The target is the flavin prenyltransferase UbiX from Archaea.

Target sequence: MDIMRILVVISGASGLEYGKRLVEEMKKMRIDMKVVVSSGAKKVAEAENTELPKADYQENDFSCPYASGSNPPDAVVIIPCSLKTLGEIANGVGNSLITRASEVALKERKKLILVVRETPYSLITIRNMESVTLAGGVILPATPGFYGKPKTVEDMIDFVVARVLDQLAIRHDLSKRWKG

Starting binder sequence: SSIHNVLKNLAIQMLEMPIFYIGEDPDLDKALKEFEDEDITLSEMIEALEFVYEFLKRYHEKKPDPMIEEFIKLYKNFIDVAKEVKAELEAQN

A model of the two together, with the target as the first chain:
């Protein structure tokens, strides 16, 4: 079954390239997508001298229809997901469009996918992942960094993006290695 | 338990990254099959993680690679946390 409407959130963690790549691929596929960029992501982008996709909503813009349970998206994807955002979602705290839309997705039994880029893990990290999983969310770990040859790094980014698309049940041809 | 399933899913996904990066290897494929075993215990999962950790260390010694070095650090951290979870679960019994 195709996912009709997707909210893509780029939060404040290193690895913004995962989010940029997902948005790029979804545009090529003409997926009905809206983008939110957190203030933390803007700070990381400035520090890394990296451009971000154009946001459709700011993180404090509650005019977004996905902030209401009456019009939930089919999926919320947070890529990359910071540990702060993971903790907020896991504990039902925070006052942003990002946490509100995530809570709506969980309450309405829609897909919530968190692409977590974090080392080292703590017991708290694992417990937060457990809480999100019990509520129906999906945790996807990313690689810890961008090392190695440029082609290899691009392939690892595509690997993670392919996993997201698989979880969304979206057909793609990014990586054929694990498709057999 | 729910936390056991979280760790199992993470173990599978964390192993799929090195397999993709290095390429197919019989020892890594064996470890993946162990993580996919529905009945794997947390102790068996930790043993399989330690096997992968030692594999990555040997691989890096033969062919130094910054990406493999990061996988090594990830596996050490994950093993340490999995052991903490195991200890917590045992204290609850």
């Amino acid at each position: 079954m195709d996912i009709m409407r997707i909210l893509v959130v780029i939060s404040g963690a290193s690895g913004l390239e995962y989010g940029k790549r997902l948005v790029e691929e979804m545009k090529k596929m003409r997926i009905d997508m809206k983008v939110v960029v957190s203030s933390g992501a803007k700070k990381v982008a400035e520090a890394e001298n990296t451009e971000l996709p154009k946001a459709d909503y700011q993180e404090n813009d509650f005019s977004c229809p996905y902030a209401s349970g009456s019009n939930p998206p089919d999926a919320v994807v947070i890529i990359p997901c910071s540990l702060k955002t993971l903790g907020e979602i896991a504990n039902g705290v925070g006052n942003s469009l990002i946490t509100r839309a995530s809570e709506v997705a969980l309450k309405e039994r829609k897909k919530l996918i968190l692409v977590v880029r974090e080392t080292p893990y703590s017991l708290i990290t694992i417990r937060n992942m457990e809480s999100v999983t019990l509520a129906g969310g999906v945790i996807l770990p990313a690689t810890p960094g961008f090392y190695g040859k440029p082609k290899t790094v691009e392939d690892m980014i595509d690997f993670v993006v392919a996993r997201v698309l698989d979880q969304l049940a979206i057909r793609h041809d990014l990586s054929k290695r694990w498709k057999g | 338990s729910s936390i056991h399933n979280v760790l199992k899913n993470l173990a599978i996904q964390m192993l799929e990254m090195p397999i993709f990066y290095i390429g197919e290897d019989p020892d890594l494929d064996k470890a993946l099959k162990e993580f996919e075993d529905e009945d794997i215990t947390l102790s068996e999962m930790i043993e399989a993680l330690e096997f992968v950790y030692e594999f990555l260390k040997r691989y890096h010694e033969k062919k130094p690679d910054p990406m493999i070095e990061e996988f090594i650090k990830l596996y050490k951290n994950f093993i340490d946390v999995a052991k903490e979870v195991k200890a917590e679960l045992e204290a609850q019994n």

All structures and binding outcomes here are computed predictions, not measurements, and they may be mistaken.

What happens when the starting binder takes the edit M17Q in its first helix? The variant ranks worse. Methionine lies against the target's A142, T143, M156 and F159. Glutamine keeps most of that contact and hydrogen bonds to the backbone of the target's P141 and T143, but the binder's Q13 loses a backbone hydrogen bond to the target's R163. Burying an amide means stripping away its water, and in this greasy spot the new bonds probably do not repay the cost.

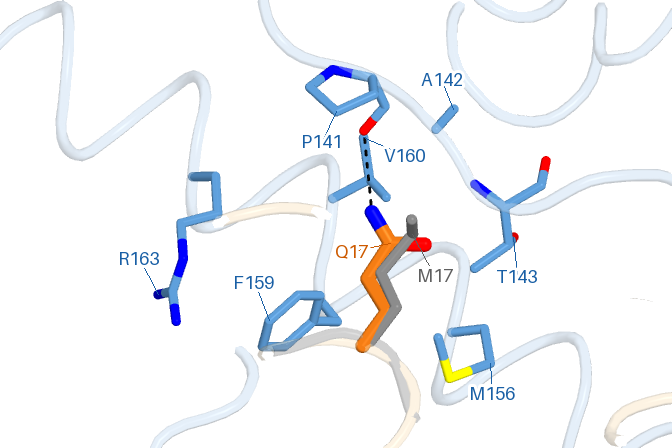
M17Q beside P141, T143, M156 and F159, with the old side chain in gray, the new one in orange and target residues in blue. These views use one predicted model apiece and draw its polar contacts as dashes; the discussion ignores those that don't recur across predictions.

How does V6I/L10M/M17Q, all in helix 1, compare with the start? It ranks worse. The binder's I6 adds contact with the target's M129, while M10 trades the target's P141 for Y121. Q17 now touches only the target's T143, leaving M156 and F159 behind. Since M17Q is unfavorable alone, it is a plausible cause, but the effects of the other edits cannot be separated.

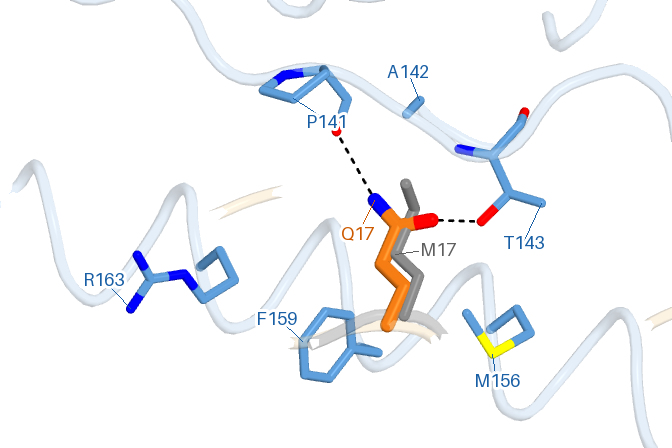
M17Q in this variant, with the target's T143, M156 and F159.

Does Y21F, near the end of helix 1, change the ranking? The variant ranks about the same, and the start remains the working design. Both rings rest against the target's T152 and M156, which suggests that the tyrosine hydroxyl contributes little.

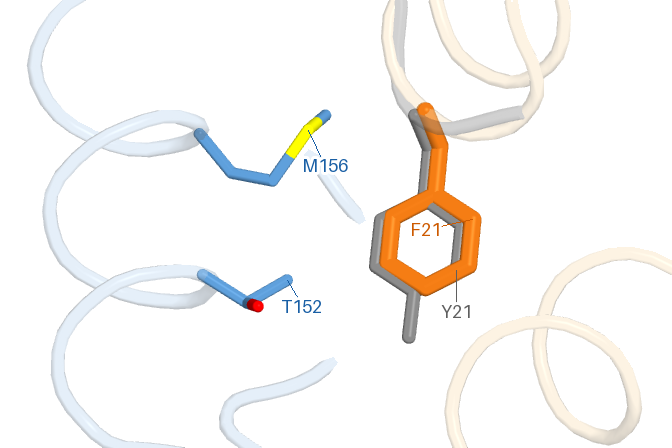
Y21F beside the target's T152 and M156.

What follows from Q13D, midway along helix 1? The design ranks worse. Glutamine hydrogen bonds to the backbone of the target's I139 and lies along L140, P141 and R163. The shorter aspartate forms a salt bridge with R163 but no longer reaches I139 or L140. Pairing charges apparently does not make up for losing a close fit along the target's strand.

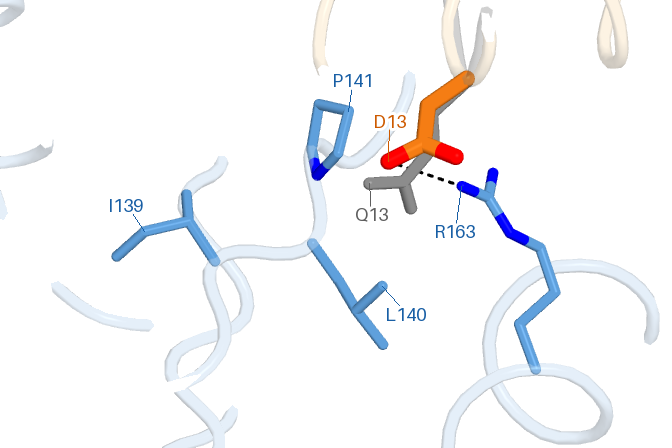
Q13D with the target's I139, L140, P141 and R163.

How does the binder fare with F20H in helix 1? It ranks better, and this variant becomes the working design. Histidine keeps phenylalanine's contacts with the target's M156 and F159, though not with D155, and the binder's Q13 gains a hydrogen bond to the target's R163. A smaller, more polar ring may suit this border between hydrophobic and charged residues.

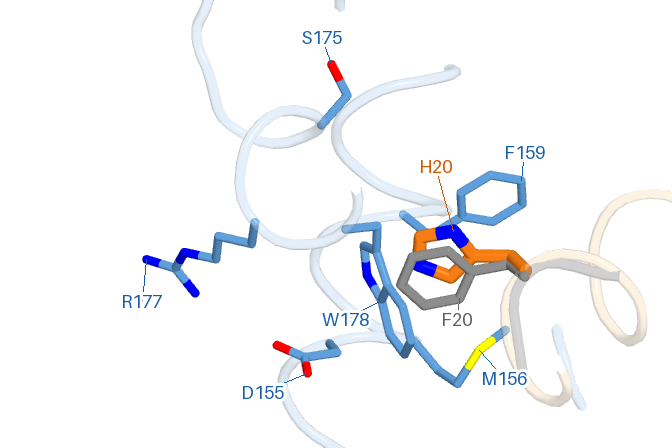
F20H near the target's D155, M156 and F159.

With H20 in place, what does L10Y in helix 1 do? This variant ranks worse. Leucine sits against the target's M129 and P141. Tyrosine keeps both, reaches I139 and hydrogen bonds to the target's Y121, while the binder's M14 loses its own contact with Y121. The larger ring may crowd its neighbors, so extra contacts need not mean a better fit.

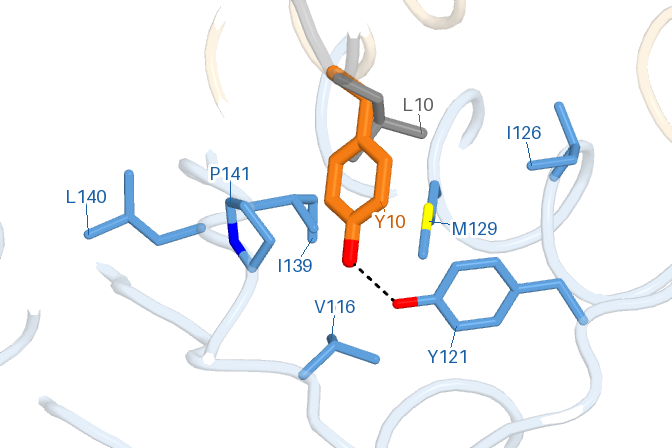
L10Y among the target's Y121, M129, I139 and P141.

Where does I3W/H20I/Y21I, altering both ends of helix 1, place the design? It ranks far worse. W3 keeps isoleucine's contacts with the target's I126, R127 and E130, and adds L123 and a further hydrogen bond to E130. I20 and I21 still meet the target around M156, but the binder's Q13 loses its hydrogen bond to the target's R163. These contacts do not explain so large a drop, and no single edit can be blamed.

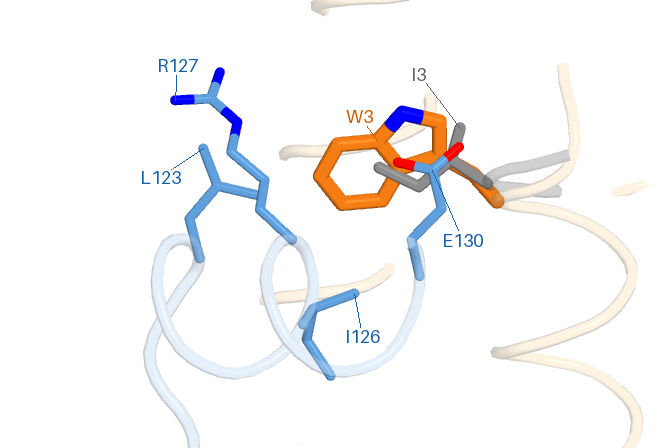
I3W beside the target's L123, I126, R127 and E130.

What comes of E36R/E70D/L74Y, with the first edit in helix 2 and the others in helix 4? The variant ranks better and is carried forward as the working design. D70 gives up glutamate's contacts with the target's P144 and Y147 for a hydrogen bond to the backbone of G145. Where leucine only grazed the target, Y74 lies against its T119 and T143 and hydrogen bonds to R117. The binder's H20 also gains a hydrogen bond to the target's D155, and the binder's M67 meets the target's P144 and V153.

R36 replaces a glutamate that had no lasting contact, and it sits near the target's R177, a like charge that should repel it. Better polar pairing along helix 4 may outweigh this, but the credit belongs to the edits as a set.

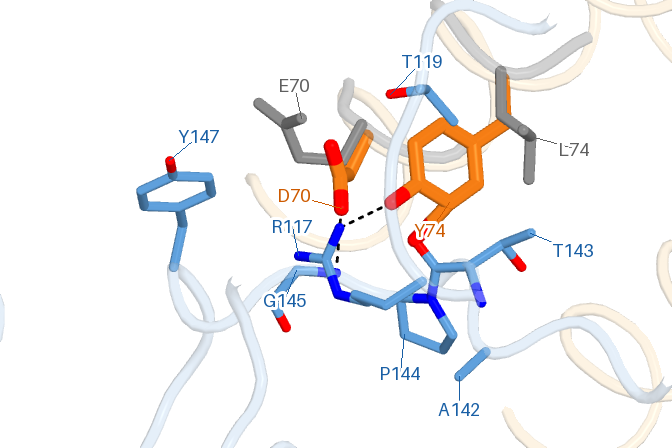
E70D and L74Y with the target's R117, T119, T143, P144, G145 and Y147.

Does E24D, in the loop after helix 1, make a difference? The ranking is essentially unchanged, so the working design keeps E24. Glutamate only brushes the target's W178 and K179, and the shorter aspartate has no lasting contact. There seems to be little to lose at this edge of the interface.

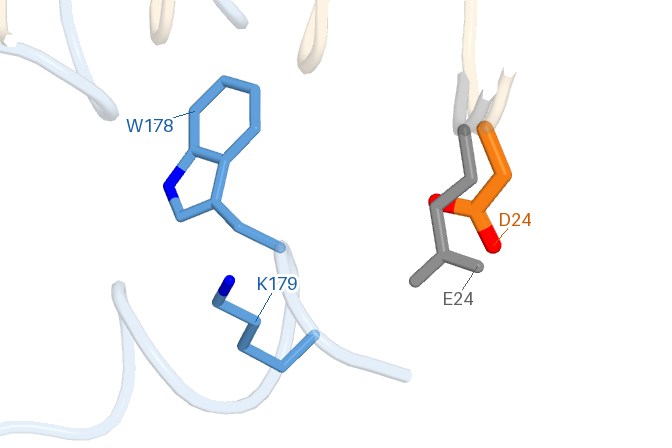
E24D near the target's W178 and K179.

What is the effect of K73A in helix 4? The variant ranks about level with the working design and is not kept. Neither lysine nor alanine engages the target consistently, which probably explains why removing a long, charged side chain matters so little.

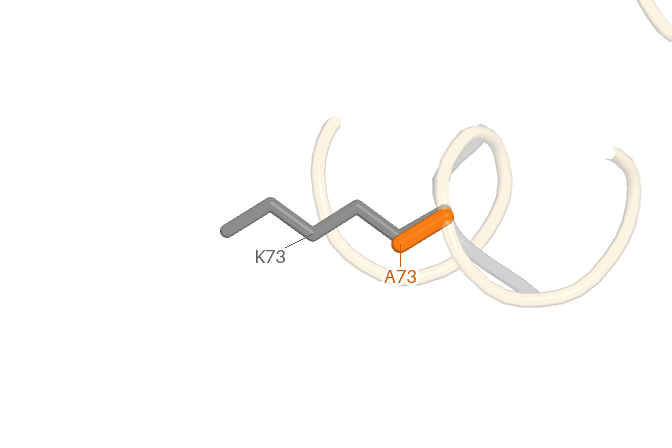
K73A, with no target residue close enough to be drawn.

How does Y21W in helix 1 turn out? It ranks worse. Tryptophan touches the target's T152 and M156 just as tyrosine does. However, the binder's H20 loses its hydrogen bond to the target's D155, and the binder's M67 loses the target's P144 and V153. Since phenylalanine was tolerated here, the likely problem is a double ring bulky enough to disturb its neighbors.

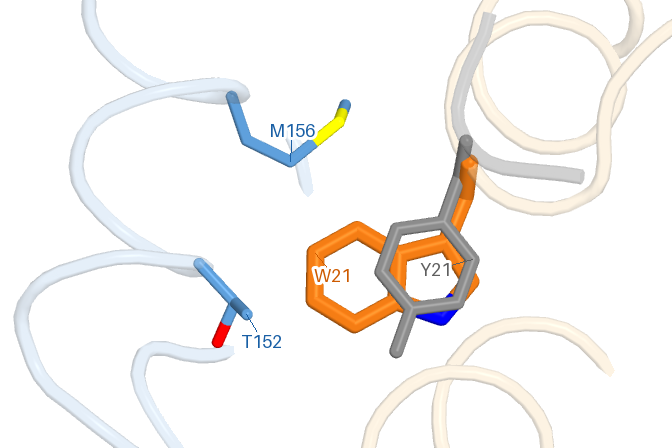
Y21W beside the target's T152 and M156.

What does M67I, early in helix 4, do to the design? The result ranks worse. Methionine reaches the target's P144, V153 and M156. Isoleucine keeps P144 but meets G148 and T152 in place of the other two. A shorter, branched side chain seems unable to follow methionine's flexible path to that hydrophobic patch.

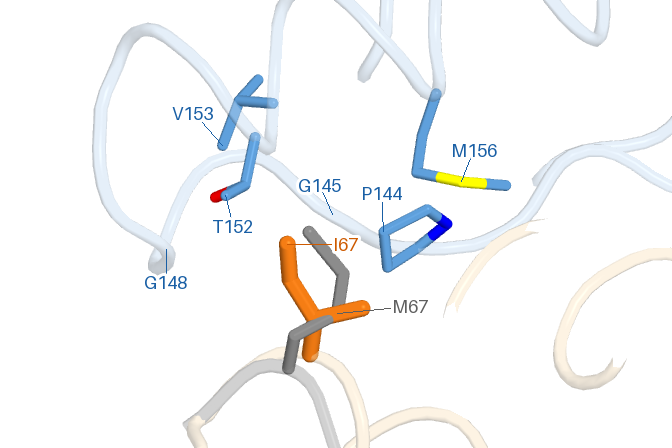
M67I with the target's P144, G148, T152, V153 and M156.

How does E84N, late in helix 4, affect the ranking? The variant ranks worse. Glutamate only skims the target's L123, and asparagine makes no lasting contact, so the local change explains little. Farther away, the binder's D70 and Y74 lose their hydrogen bonds to the target's G145 and R117. Asparagine is less suited to helices than glutamate and may unsettle helix 4.

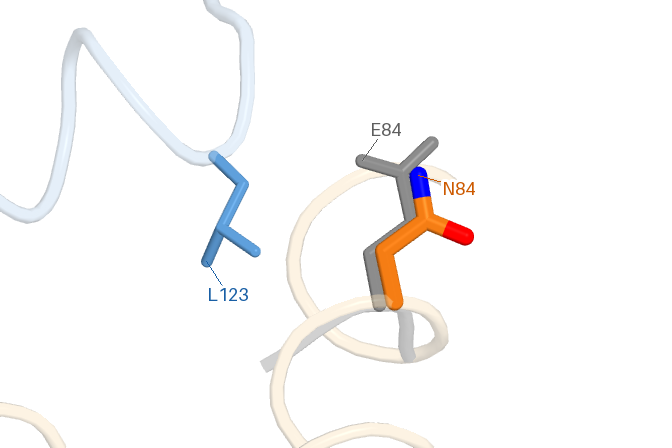
E84N near the target's L123.

What results from E16L/Y74R/F78S, spanning helices 1 and 4? This combination ranks far worse. L16 cannot form glutamate's salt bridges with the target's R163 and R177. R74 hydrogen bonds to the backbone of the target's R117 and retains T119, but loses T143 and brings a positive charge near that arginine. S78 removes a ring that lightly touched the target's Y121 and may have supported the binder's fold. The lost salt bridges are a plausible cause, though none of these edits is tested alone.

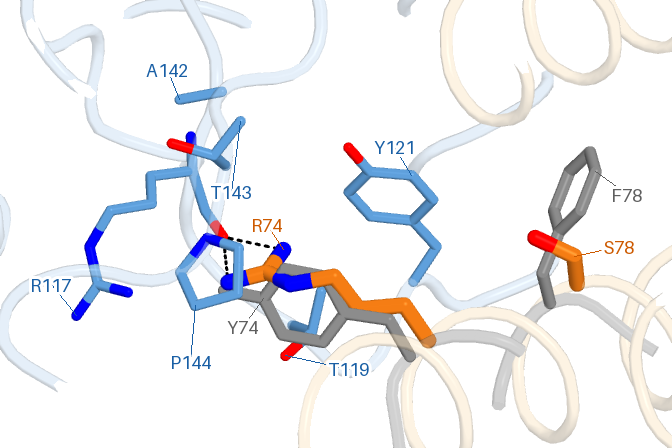
Y74R and F78S with the target's R117, T119, Y121 and T143.

How does the design respond to Y74N in helix 4? Its rank hardly moves, and Y74 stays. Asparagine replaces tyrosine's hydrogen bond to the target's R117, and its contact with T119 and T143, with a hydrogen bond to T119. Neither the ring nor the R117 bond appears essential when another polar interaction is available.

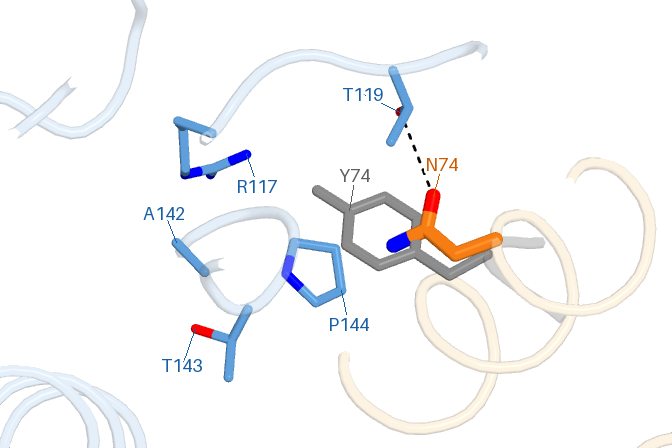
Y74N beside the target's R117, T119 and T143.

What about E88D, toward the end of helix 4? It ranks about the same, leaving the working design unchanged. Aspartate preserves both the contact with the target's L123 and the salt bridge with R127. The long arginine can probably adjust to either acid.

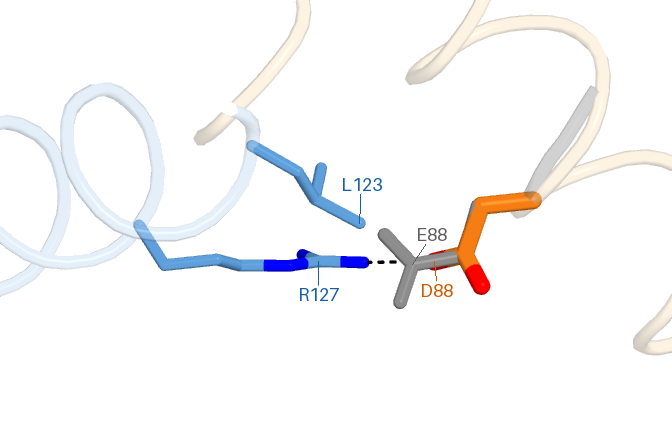
E88D with the target's L123 and R127.

How does S2N/M14F/D70V, in helices 1 and 4, compare with the working design? It ranks far worse. N2 stays near the target's E130 and L134 but loses serine's hydrogen bond to E130. F14 keeps the target's P141 and exchanges T143 for Y121. V70 touches the target's P144 and Y147 but loses the hydrogen bond to G145, and the binder's Y74 lets go of the target's R117. The lost polar contacts may add up, although each edit's share is unknown.

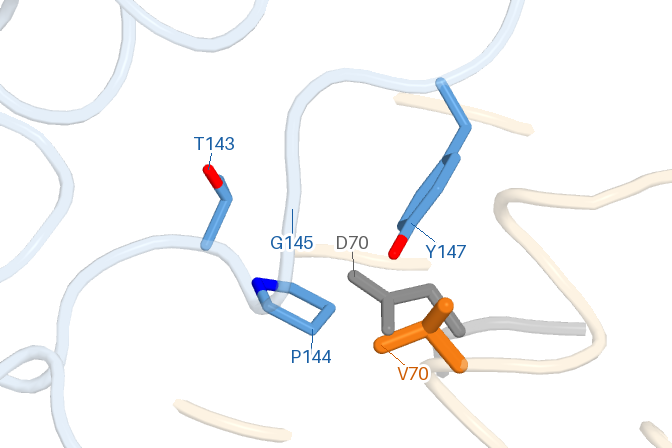
D70V near the target's P144, G145 and Y147.

What happens with L10F/E16Y/L32I, in helices 1 and 2? The variant ranks far worse. F10 adds the target's Y121 and I139 to leucine's contacts, much as tyrosine did. Y16 lies against the target's F159, W178 and G180 but forfeits the salt bridges with R163 and R177. I32 only grazes the target's W178, which leucine rested against. Crowding at binder position 10 and lost charge at 16 would fit earlier results, but this variant cannot distinguish them.

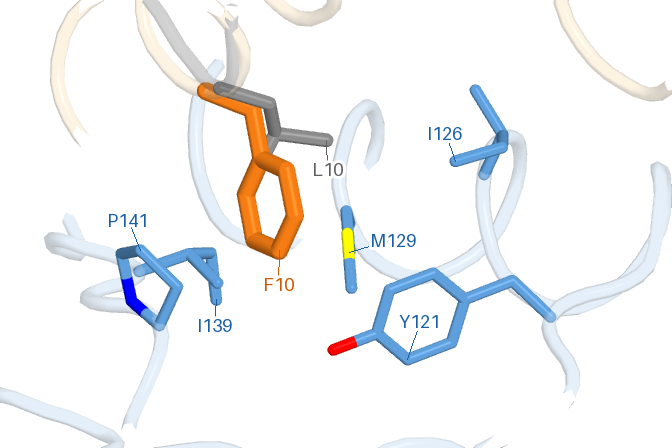
L10F among the target's Y121, M129, I139 and P141.

The best design overall carries F20H/E36R/E70D/L74Y. It ranks better than the start, and its interface is predicted with confidence.

Final binder sequence: SSIHNVLKNLAIQMLEMPIHYIGEDPDLDKALKEFRDEDITLSEMIEALEFVYEFLKRYHEKKPDPMIEDFIKYYKNFIDVAKEVKAELEAQN

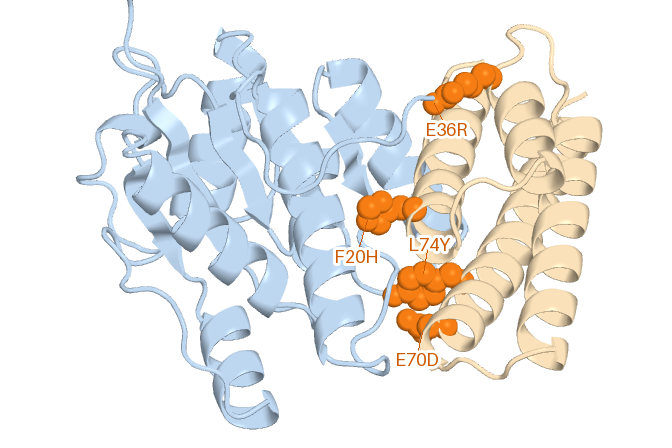
The whole final complex, with the target in pale blue, the binder in pale orange and side chains that differ from the start as orange spheres.

The predictions favor a binder whose helices 1 and 4 carry the interface, with moderately sized hydrophobic side chains at its center. These are L10 against the target's M129 and P141, M17 against M156 and F159, and M67 reaching P144, V153 and M156. Binder position 21 accepts tyrosine or phenylalanine. The binder's I3, V6, L7 and V81 cover the target's surface around I126 and E130, though none is tested alone.

Around this center, the predictions favor well-placed polar groups: Q13 reaching the backbone of the target's I139, H20 beside D155, and either acid at binder position 88 facing R127. Tyrosine or asparagine serves at binder position 74. The binder's S2, E16 and D70, paired with the target's E130, R163/R177 and G145 respectively, look worth keeping, although that evidence comes from combined edits. The binder's N77 also hydrogen bonds to the backbone of the target's Y121, but is never varied.

The changes to avoid, by these predictions, are an aromatic ring at binder position 10, tryptophan at 21, glutamine at 17, aspartate at 13, isoleucine at 67 and asparagine at 84. Added bulk or a new hydrogen bond is no guarantee of better predicted binding to UbiX, especially when it displaces a contact that already fits.